The starting design was a helical minibinder of 93 residues, seated against glutaredoxin 3 from Eubacterium.

Target sequence: MQNRKITLYTWPHCPFCISAKRLLKARGLQYEDYNILGKSAEKEDLIAKTGQTTVPYIFFDDELIGGYSELAALDDSGKLAEIFGK

Starting binder sequence: GSNMSLEEQYEFLKEIYEIFQELDKEAKKGASKKTRKKLEKAIEKLKRFNEEQGAHGDMEAIVRGKSPKEIAKMLLEINEEQLEALEEMIKNQ

Co-folded model of the target and the binder:
Amino acid sequence: MQNRKITLYTWPHCPFCISAKRLLKARGLQYEDYNILGKSAEKEDLIAKTGQTTVPYIFFDDELIGGYSELAALDDSGKLAEIFGK
Amino acid sequence: GSNMSLEEQYEFLKEIYEIFQELDKEAKKGASKKTRKKLEKAIEKLKRFNEEQGAHGDMEAIVRGKSPKEIAKMLLEINEEQLEALEEMIKNQ
């Protein structure tokens, strides 16, 4: 059982969204994926809450990690494995 | 916002996909200097396309630390998934 919930807000054809999901799958991590393409109210709410204007929005529980670059940095440093007990 | 229809986006991205298909085959046989230069050009073309669609991010984060062979294979797979997503959106419009 995974100790943290991972939630993504994405566009289906965004390569950074695809890359985030590929990374998570490669690490055996489960996630929920919310497609927000064309849902401007949801996007504006995320911008207001986070200050981030680009997809993907990646959350561990209710903490914003950021986008693909931030997730990749956690993975490269070994911190992603540490956080999820891998 | 993009001025391109979903169909136009699909056709443009399919051209890039075919370039990556060829580069993946070339890279598996040993990447030449010409192969690497073609790969760099294809990556730049994909980056510009994604930015025009509003998908902003660090392409270097995707390709960092990977050999030309790994990059070609990975971008081909990502591009294929992008095409599948566009195809589904076209179907549902």

The binder's fourth helix lay along the target's Pro12, His13, Pro15 and Ile18, where its Gln82 formed a hydrogen bond to the backbone of His13 and its Glu77 a salt bridge with target Arg22. The third helix rested on target Phe16, Ser19, Tyr68 and Ser69, and the preceding loop set Ala55 against target Cys14. All structures and all shifts in binding described here came from computation, not experiment.

Binding with Asp58Asn was predicted to worsen relative to the starting design. In the binder's loop, aspartate and asparagine alike only grazed target Phe16 and Ser69. The change removed a charge while keeping nearly the same shape, but the contacts did not explain the loss.

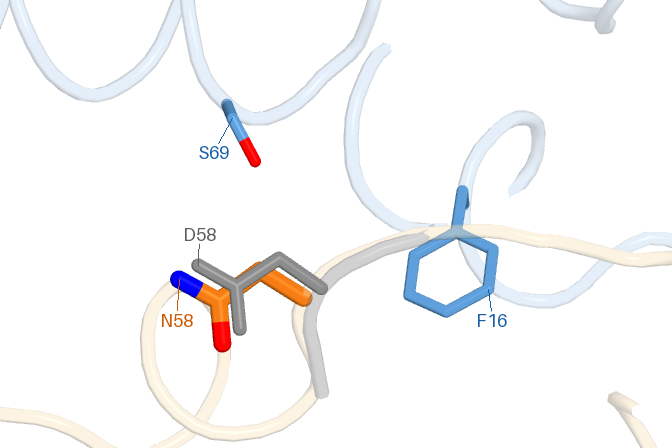
Asp58Asn beside target Phe16 and Ser69, with the old side chain in gray, the new one in orange and target residues in blue. Dashes in these pictures mark polar contacts in a single prediction; the text counts only contacts that most of the models share.

Modelled engagement of the target by the Gly57Thr mutant waned sharply. The loop glycine had made only glancing contact with target Phe16, yet with threonine the binder could not be placed reliably. Glycine permits backbone angles that a branched residue resists, so the loop may have lost a shape it needed.

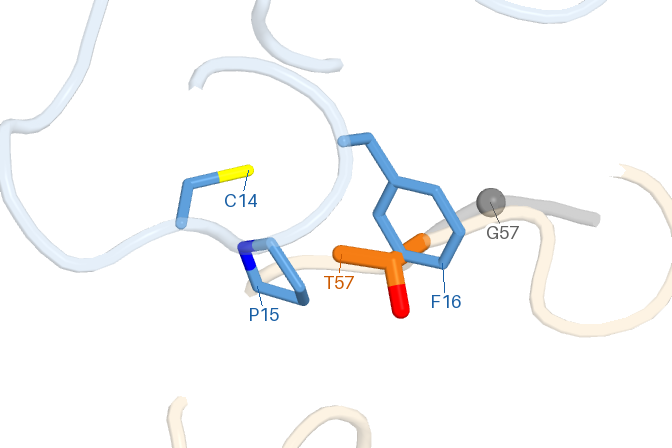
Gly57Thr laid onto the earlier design's pose, near target Cys14, Pro15 and Phe16.

For the Asn79Met mutant, the predicted strength of binding grew. Neither residue at this fourth-helix position kept a steady contact with the target, and binder Met59 eased away from target Phe16, so the interface offered no explanation. Methionine favors helices more than asparagine does and may have steadied the binder itself. This mutant became the running best.

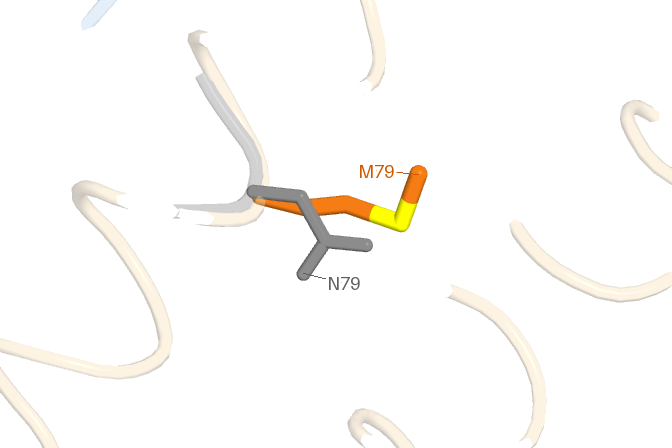
Asn79Met, with no target residue near enough to be drawn.

In terms of computed binding, Gly57Glu was a long step backward from the running best. Unlike glycine, the glutamate pressed against target Phe16, Gly67 and Tyr68 and hydrogen-bonded to Ser69 and the backbone of Tyr68 and Ser69. It also approached the like charge of target Glu70, while binder Ala55 shifted from target Cys14 to Pro15 and Phe16. Repulsion or loop strain may have outweighed the added contacts.

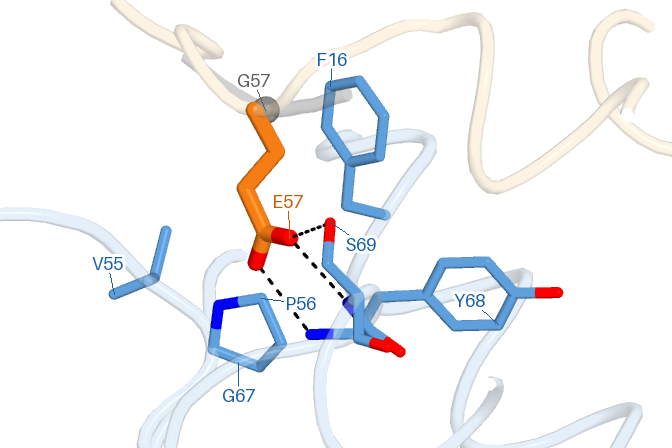
Gly57Glu among target Phe16, Gly67, Tyr68 and Ser69.

The next mutant, Gly57Ile/Asp58Met/Ala85Met, marked a severe regression in predicted binding. The original loop residues had skimmed target Phe16, and Ala85 had sat against target Pro12 and His13; afterward no dependable arrangement of the complex emerged. Losing the glycine may have sufficed, though the separate effects could not be distinguished.

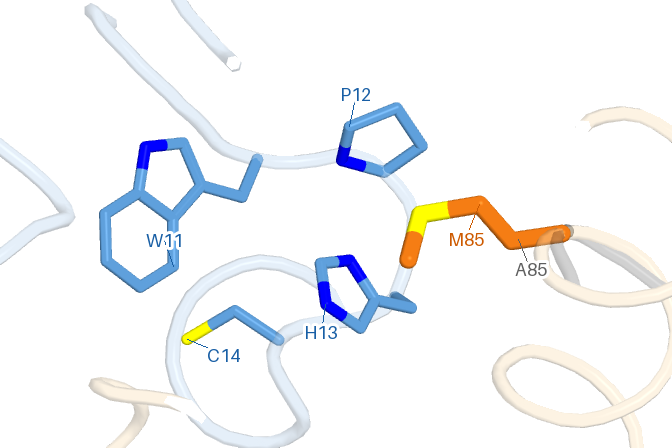
Ala85Met in the mutant laid onto the earlier design's pose, near target Trp11, Pro12, His13 and Cys14.

When the binder was modified through Gly57Glu/Asp58Asn/Ile62Leu, its expected affinity fell steeply. Glu57 again made its hydrogen bonds close to target Glu70, and binder Ala55 again left target Cys14. In the third helix, leucine kept the isoleucine's contacts with target Phe16 and Tyr68 but lost Ser19. Both loop changes had already done harm singly, so the leucine's own effect remained unknown.

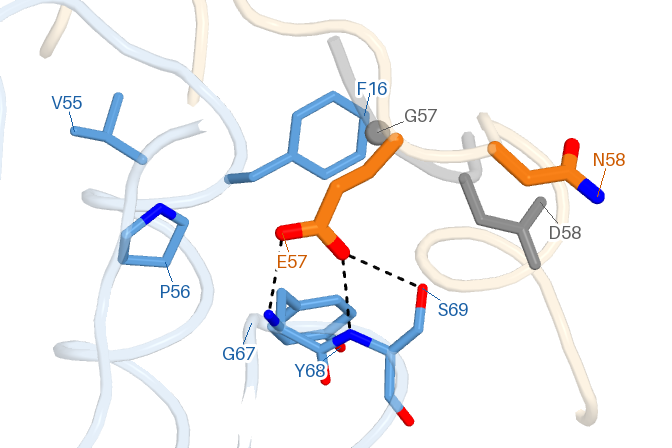
Gly57Glu and Asp58Asn beside target Phe16, Gly67, Tyr68 and Ser69.

Binding with His56Asn/Gly57Met/Arg64Asn was computed to worsen greatly. Binder His56 had brushed target Phe16, Thr54 and Val55, and Arg64, in the next loop, had formed a salt bridge with target Asp76. The mutant had no trustworthy placement. Asparagine could not supply the arginine's charge, but this was also another replacement of Gly57, and no single cause could be assigned.

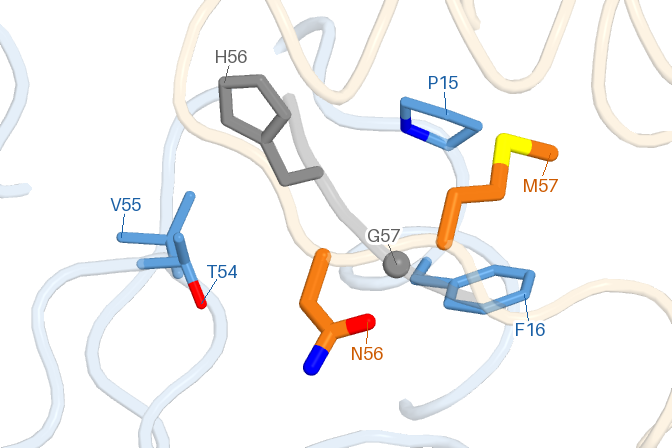
His56Asn and Gly57Met with target Pro15, Phe16, Thr54 and Val55.

Predicted engagement of the target by the His56Phe/Ala61Phe/Glu77Asp mutant dropped heavily, and its position on the target became uncertain. Beyond the lightly engaged His56, the changes affected Ala61, which had fitted against target Tyr68 and Ser69, and Glu77, the partner of target Arg22. A ring might have crowded the former site and a shorter acid strained the latter, but neither was tested alone.

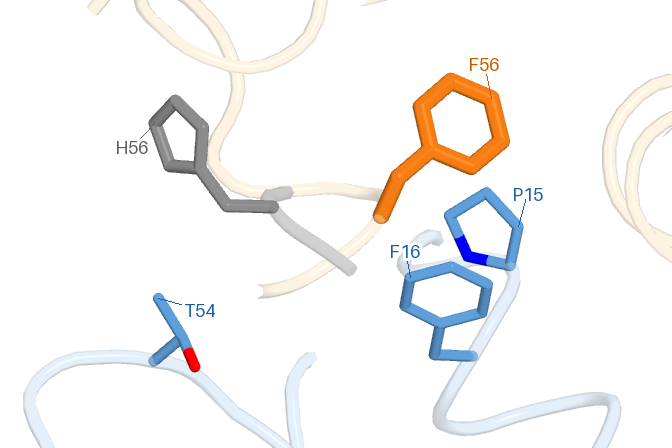
His56Phe with target Pro15, Phe16 and Thr54.

For the Ala85Gly mutant, the modelled strength of binding shrank greatly. The alanine had nestled against target Pro12 and His13, whereas glycine scarcely reached Pro12. Removing the methyl group probably left a gap at a close-fitting spot, and glycine's flexibility may also have loosened the fourth helix.

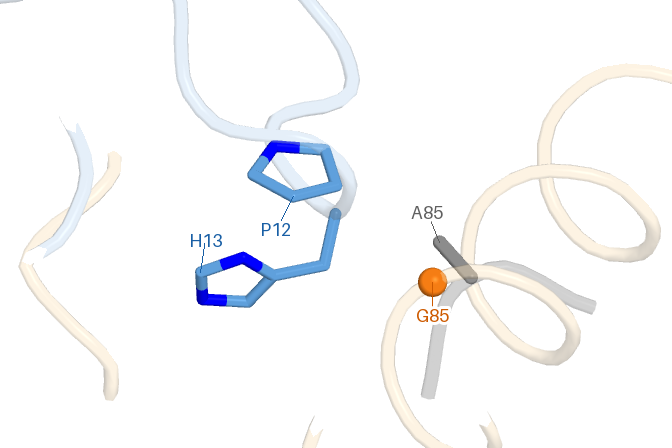
Ala85Gly opposite target Pro12 and His13.

In terms of predicted binding, Glu11Asp/Ala55Phe/Met59Phe was an improvement over the running best. Where Ala55 had met only target Cys14, phenylalanine spread across Trp11, His13, Cys14, Pro15 and Phe16, a ring-rich patch well suited to an aromatic partner. Binder residue 11, in the first helix, had no lasting target contact before or after, and residue 59 still only grazed target Phe16. Phe55 was thus the likeliest contributor, though it was not introduced alone. All three changes were carried forward with Asn79Met.

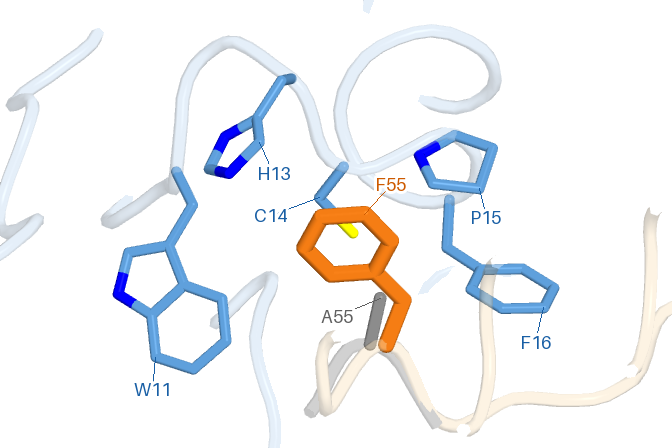
Ala55Phe against target Trp11, His13, Cys14, Pro15 and Phe16.

Set against this new running best, Gln82Thr was a large regression in computed binding. Glutamine had reached from the fourth helix to hydrogen-bond with the backbone of target His13 while lying against Pro15 and Ile18. The shorter threonine merely rested on His13, and binder Asn50 lost its contact with target Pro15. The site appeared to need a polar group with enough reach to meet the backbone.

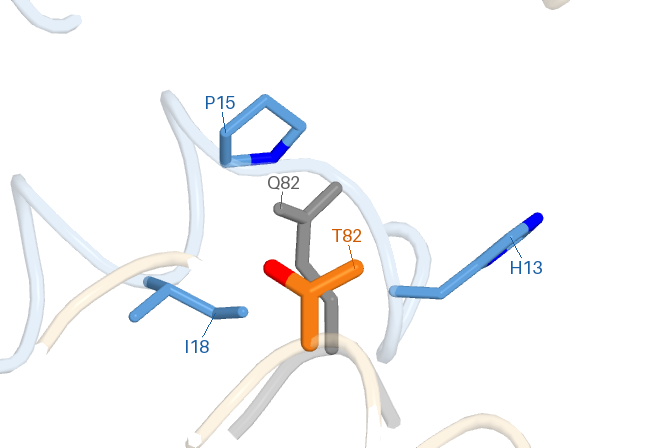
Gln82Thr beside target His13, Pro15 and Ile18.

With the binder altered through Phe55Ile/His56Arg/Phe59Leu, its predicted affinity fell. Isoleucine touched the same target residues as Phe55, arginine lay against target Thr54 as the histidine by now did, and leucine made fuller contact with target Phe16. Nothing in that inventory explained the decline, although a branched side chain may have covered the patch less closely than a flat ring.

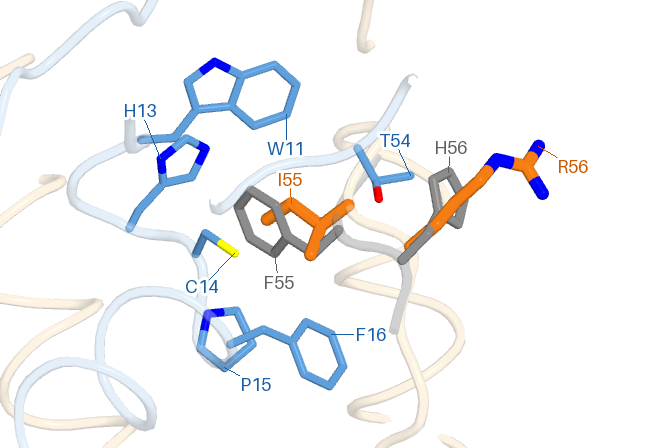
Phe55Ile and His56Arg with target Trp11, His13, Cys14, Pro15, Phe16 and Thr54.

Binding with Phe55Tyr was expected to weaken. Tyrosine retained the phenylalanine's packing partners and added a hydrogen bond to target His13. A hydroxyl group must give up some water to enter an interface, and here the new bond may not have repaid that cost.

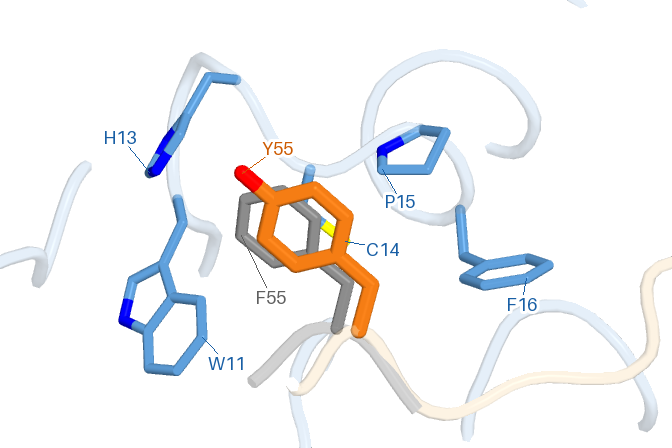
Phe55Tyr against target Trp11, His13, Cys14, Pro15 and Phe16.

Computed engagement of the target by the Ile78Ala mutant waned drastically. From the fourth helix, isoleucine had covered target Pro15 and Ile18, while alanine hardly reached Ile18. Binder Ile62 also lost touch with target Ser19. The larger hydrophobic side chain probably both buried this nonpolar surface and helped seat the neighboring helix.

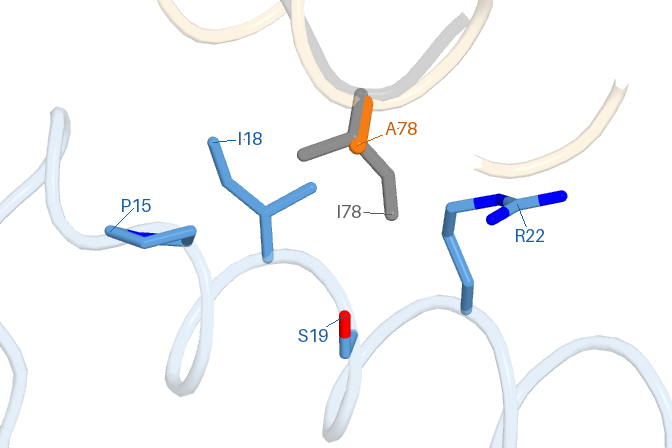
Ile78Ala near target Pro15, Ile18, Ser19 and Arg22.

For the Met74Tyr mutant, the predicted strength of binding stayed about the same. This fourth-helix methionine had only skirted target Arg22; tyrosine formed a hydrogen bond to target Ser19, but binder Ile62 lost its contact with that serine. The two effects may have cancelled, and the change was not kept.

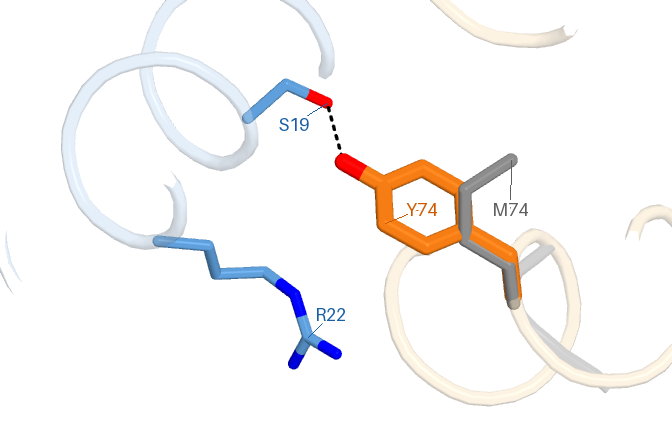
Met74Tyr near target Ser19 and Arg22.

In terms of modelled binding, Leu86Ile was neither a clear gain nor a clear loss. Both isomers leaned from the fourth helix onto target His13, suggesting that this contact was fairly indifferent to where the side chain branched. The running best retained leucine.

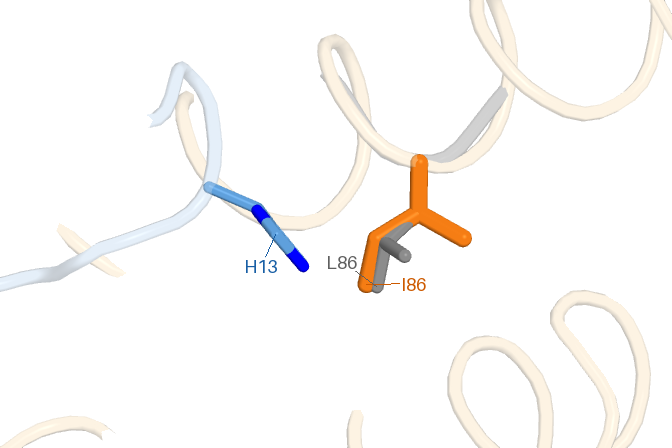
Leu86Ile beside target His13.

The Glu81Thr mutant showed essentially no change from the running best in predicted binding. Glutamate had lain against target Ile18 and formed a salt bridge with Arg22, and threonine kept only the former contact. The bridge seemed dispensable, perhaps because binder Glu77, a helical turn away, also paired with that arginine. Glu81 stayed in place.

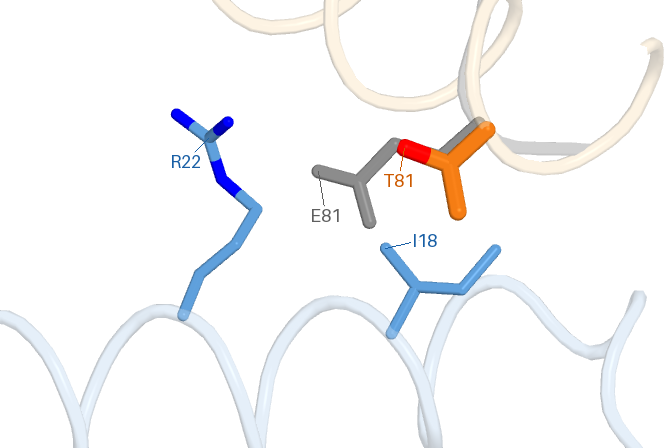
Glu81Thr beside target Ile18 and Arg22.

When the binder was modified through His56Phe alone, its computed affinity fell a long way. The loop histidine had rested on target Thr54, but with phenylalanine no convincing bound structure was found. The site may have preferred a smaller, more polar ring, though there were no new contacts to confirm this.

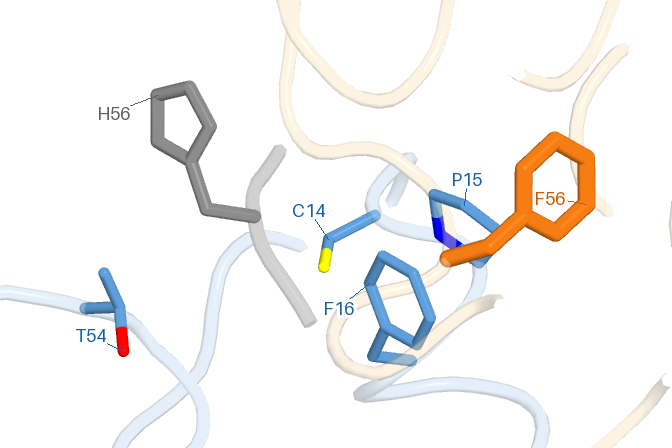
His56Phe laid onto the earlier design's pose, near target Cys14, Pro15, Phe16 and Thr54.

Binding with Gly54Asp/Ile62Thr/Glu81Asp was predicted to worsen. In the loop, Asp54 settled on target Trp11, which glycine had only brushed, and Asp81 preserved the glutamate's contacts. Thr62, however, gave up target Phe16 and Ser19 and scarcely met Tyr68, while binder Asn50, Ala61 and Ile78 lost their packing with target Pro15, Tyr68 and Ile18, respectively. Reduced hydrophobic bulk at position 62 was a plausible cause, though not an isolated one.

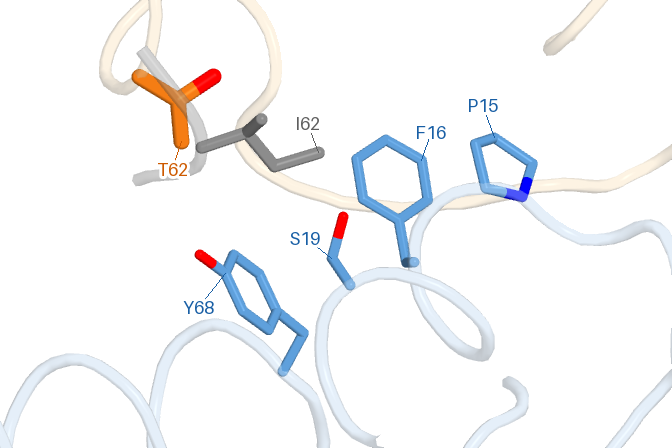
Ile62Thr among target Pro15, Phe16, Ser19 and Tyr68.

The best design overall therefore carried Glu11Asp/Ala55Phe/Met59Phe/Asn79Met. It was predicted to bind far better than the starting design, and its interface was modelled with confidence.

Final binder sequence: GSNMSLEEQYDFLKEIYEIFQELDKEAKKGASKKTRKKLEKAIEKLKRFNEEQGFHGDFEAIVRGKSPKEIAKMLLEIMEEQLEALEEMIKNQ

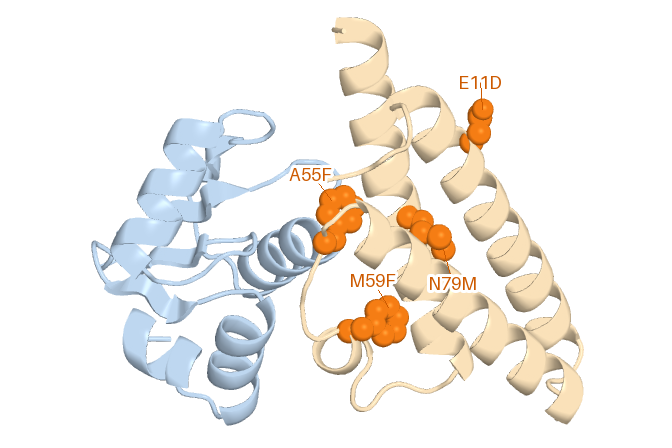
The whole final complex, with the target in pale blue, the binder in pale orange and the side chains that differ from the start as orange spheres.

Taken together, the predictions favored a binder that closely covered the target's surface from Trp11 to Ile18. In the binder's loop, they preferred phenylalanine at position 55 for the ring-rich patch, histidine at 56 beside target Thr54, glycine at 57 and aspartate over asparagine at 58. In the fourth helix, they favored hydrophobic bulk at 78 over target Pro15 and Ile18, glutamine at 82 to reach the backbone of target His13, and alanine's methyl group at 85. Methionine at 79 helped without any steady target contact, and Ile62 appeared to support the third helix against target Phe16 and Tyr68, although that evidence came from combined changes.

Binder positions 74, 81 and 86 each tolerated the single change tried there. The predictions argued against replacing Gly57, putting phenylalanine at 56, or shortening the side chains at 78, 82 and 85. They also gave no reward for hydrogen bonds as such: new ones from positions 55, 57 and 74 all failed to improve predicted binding.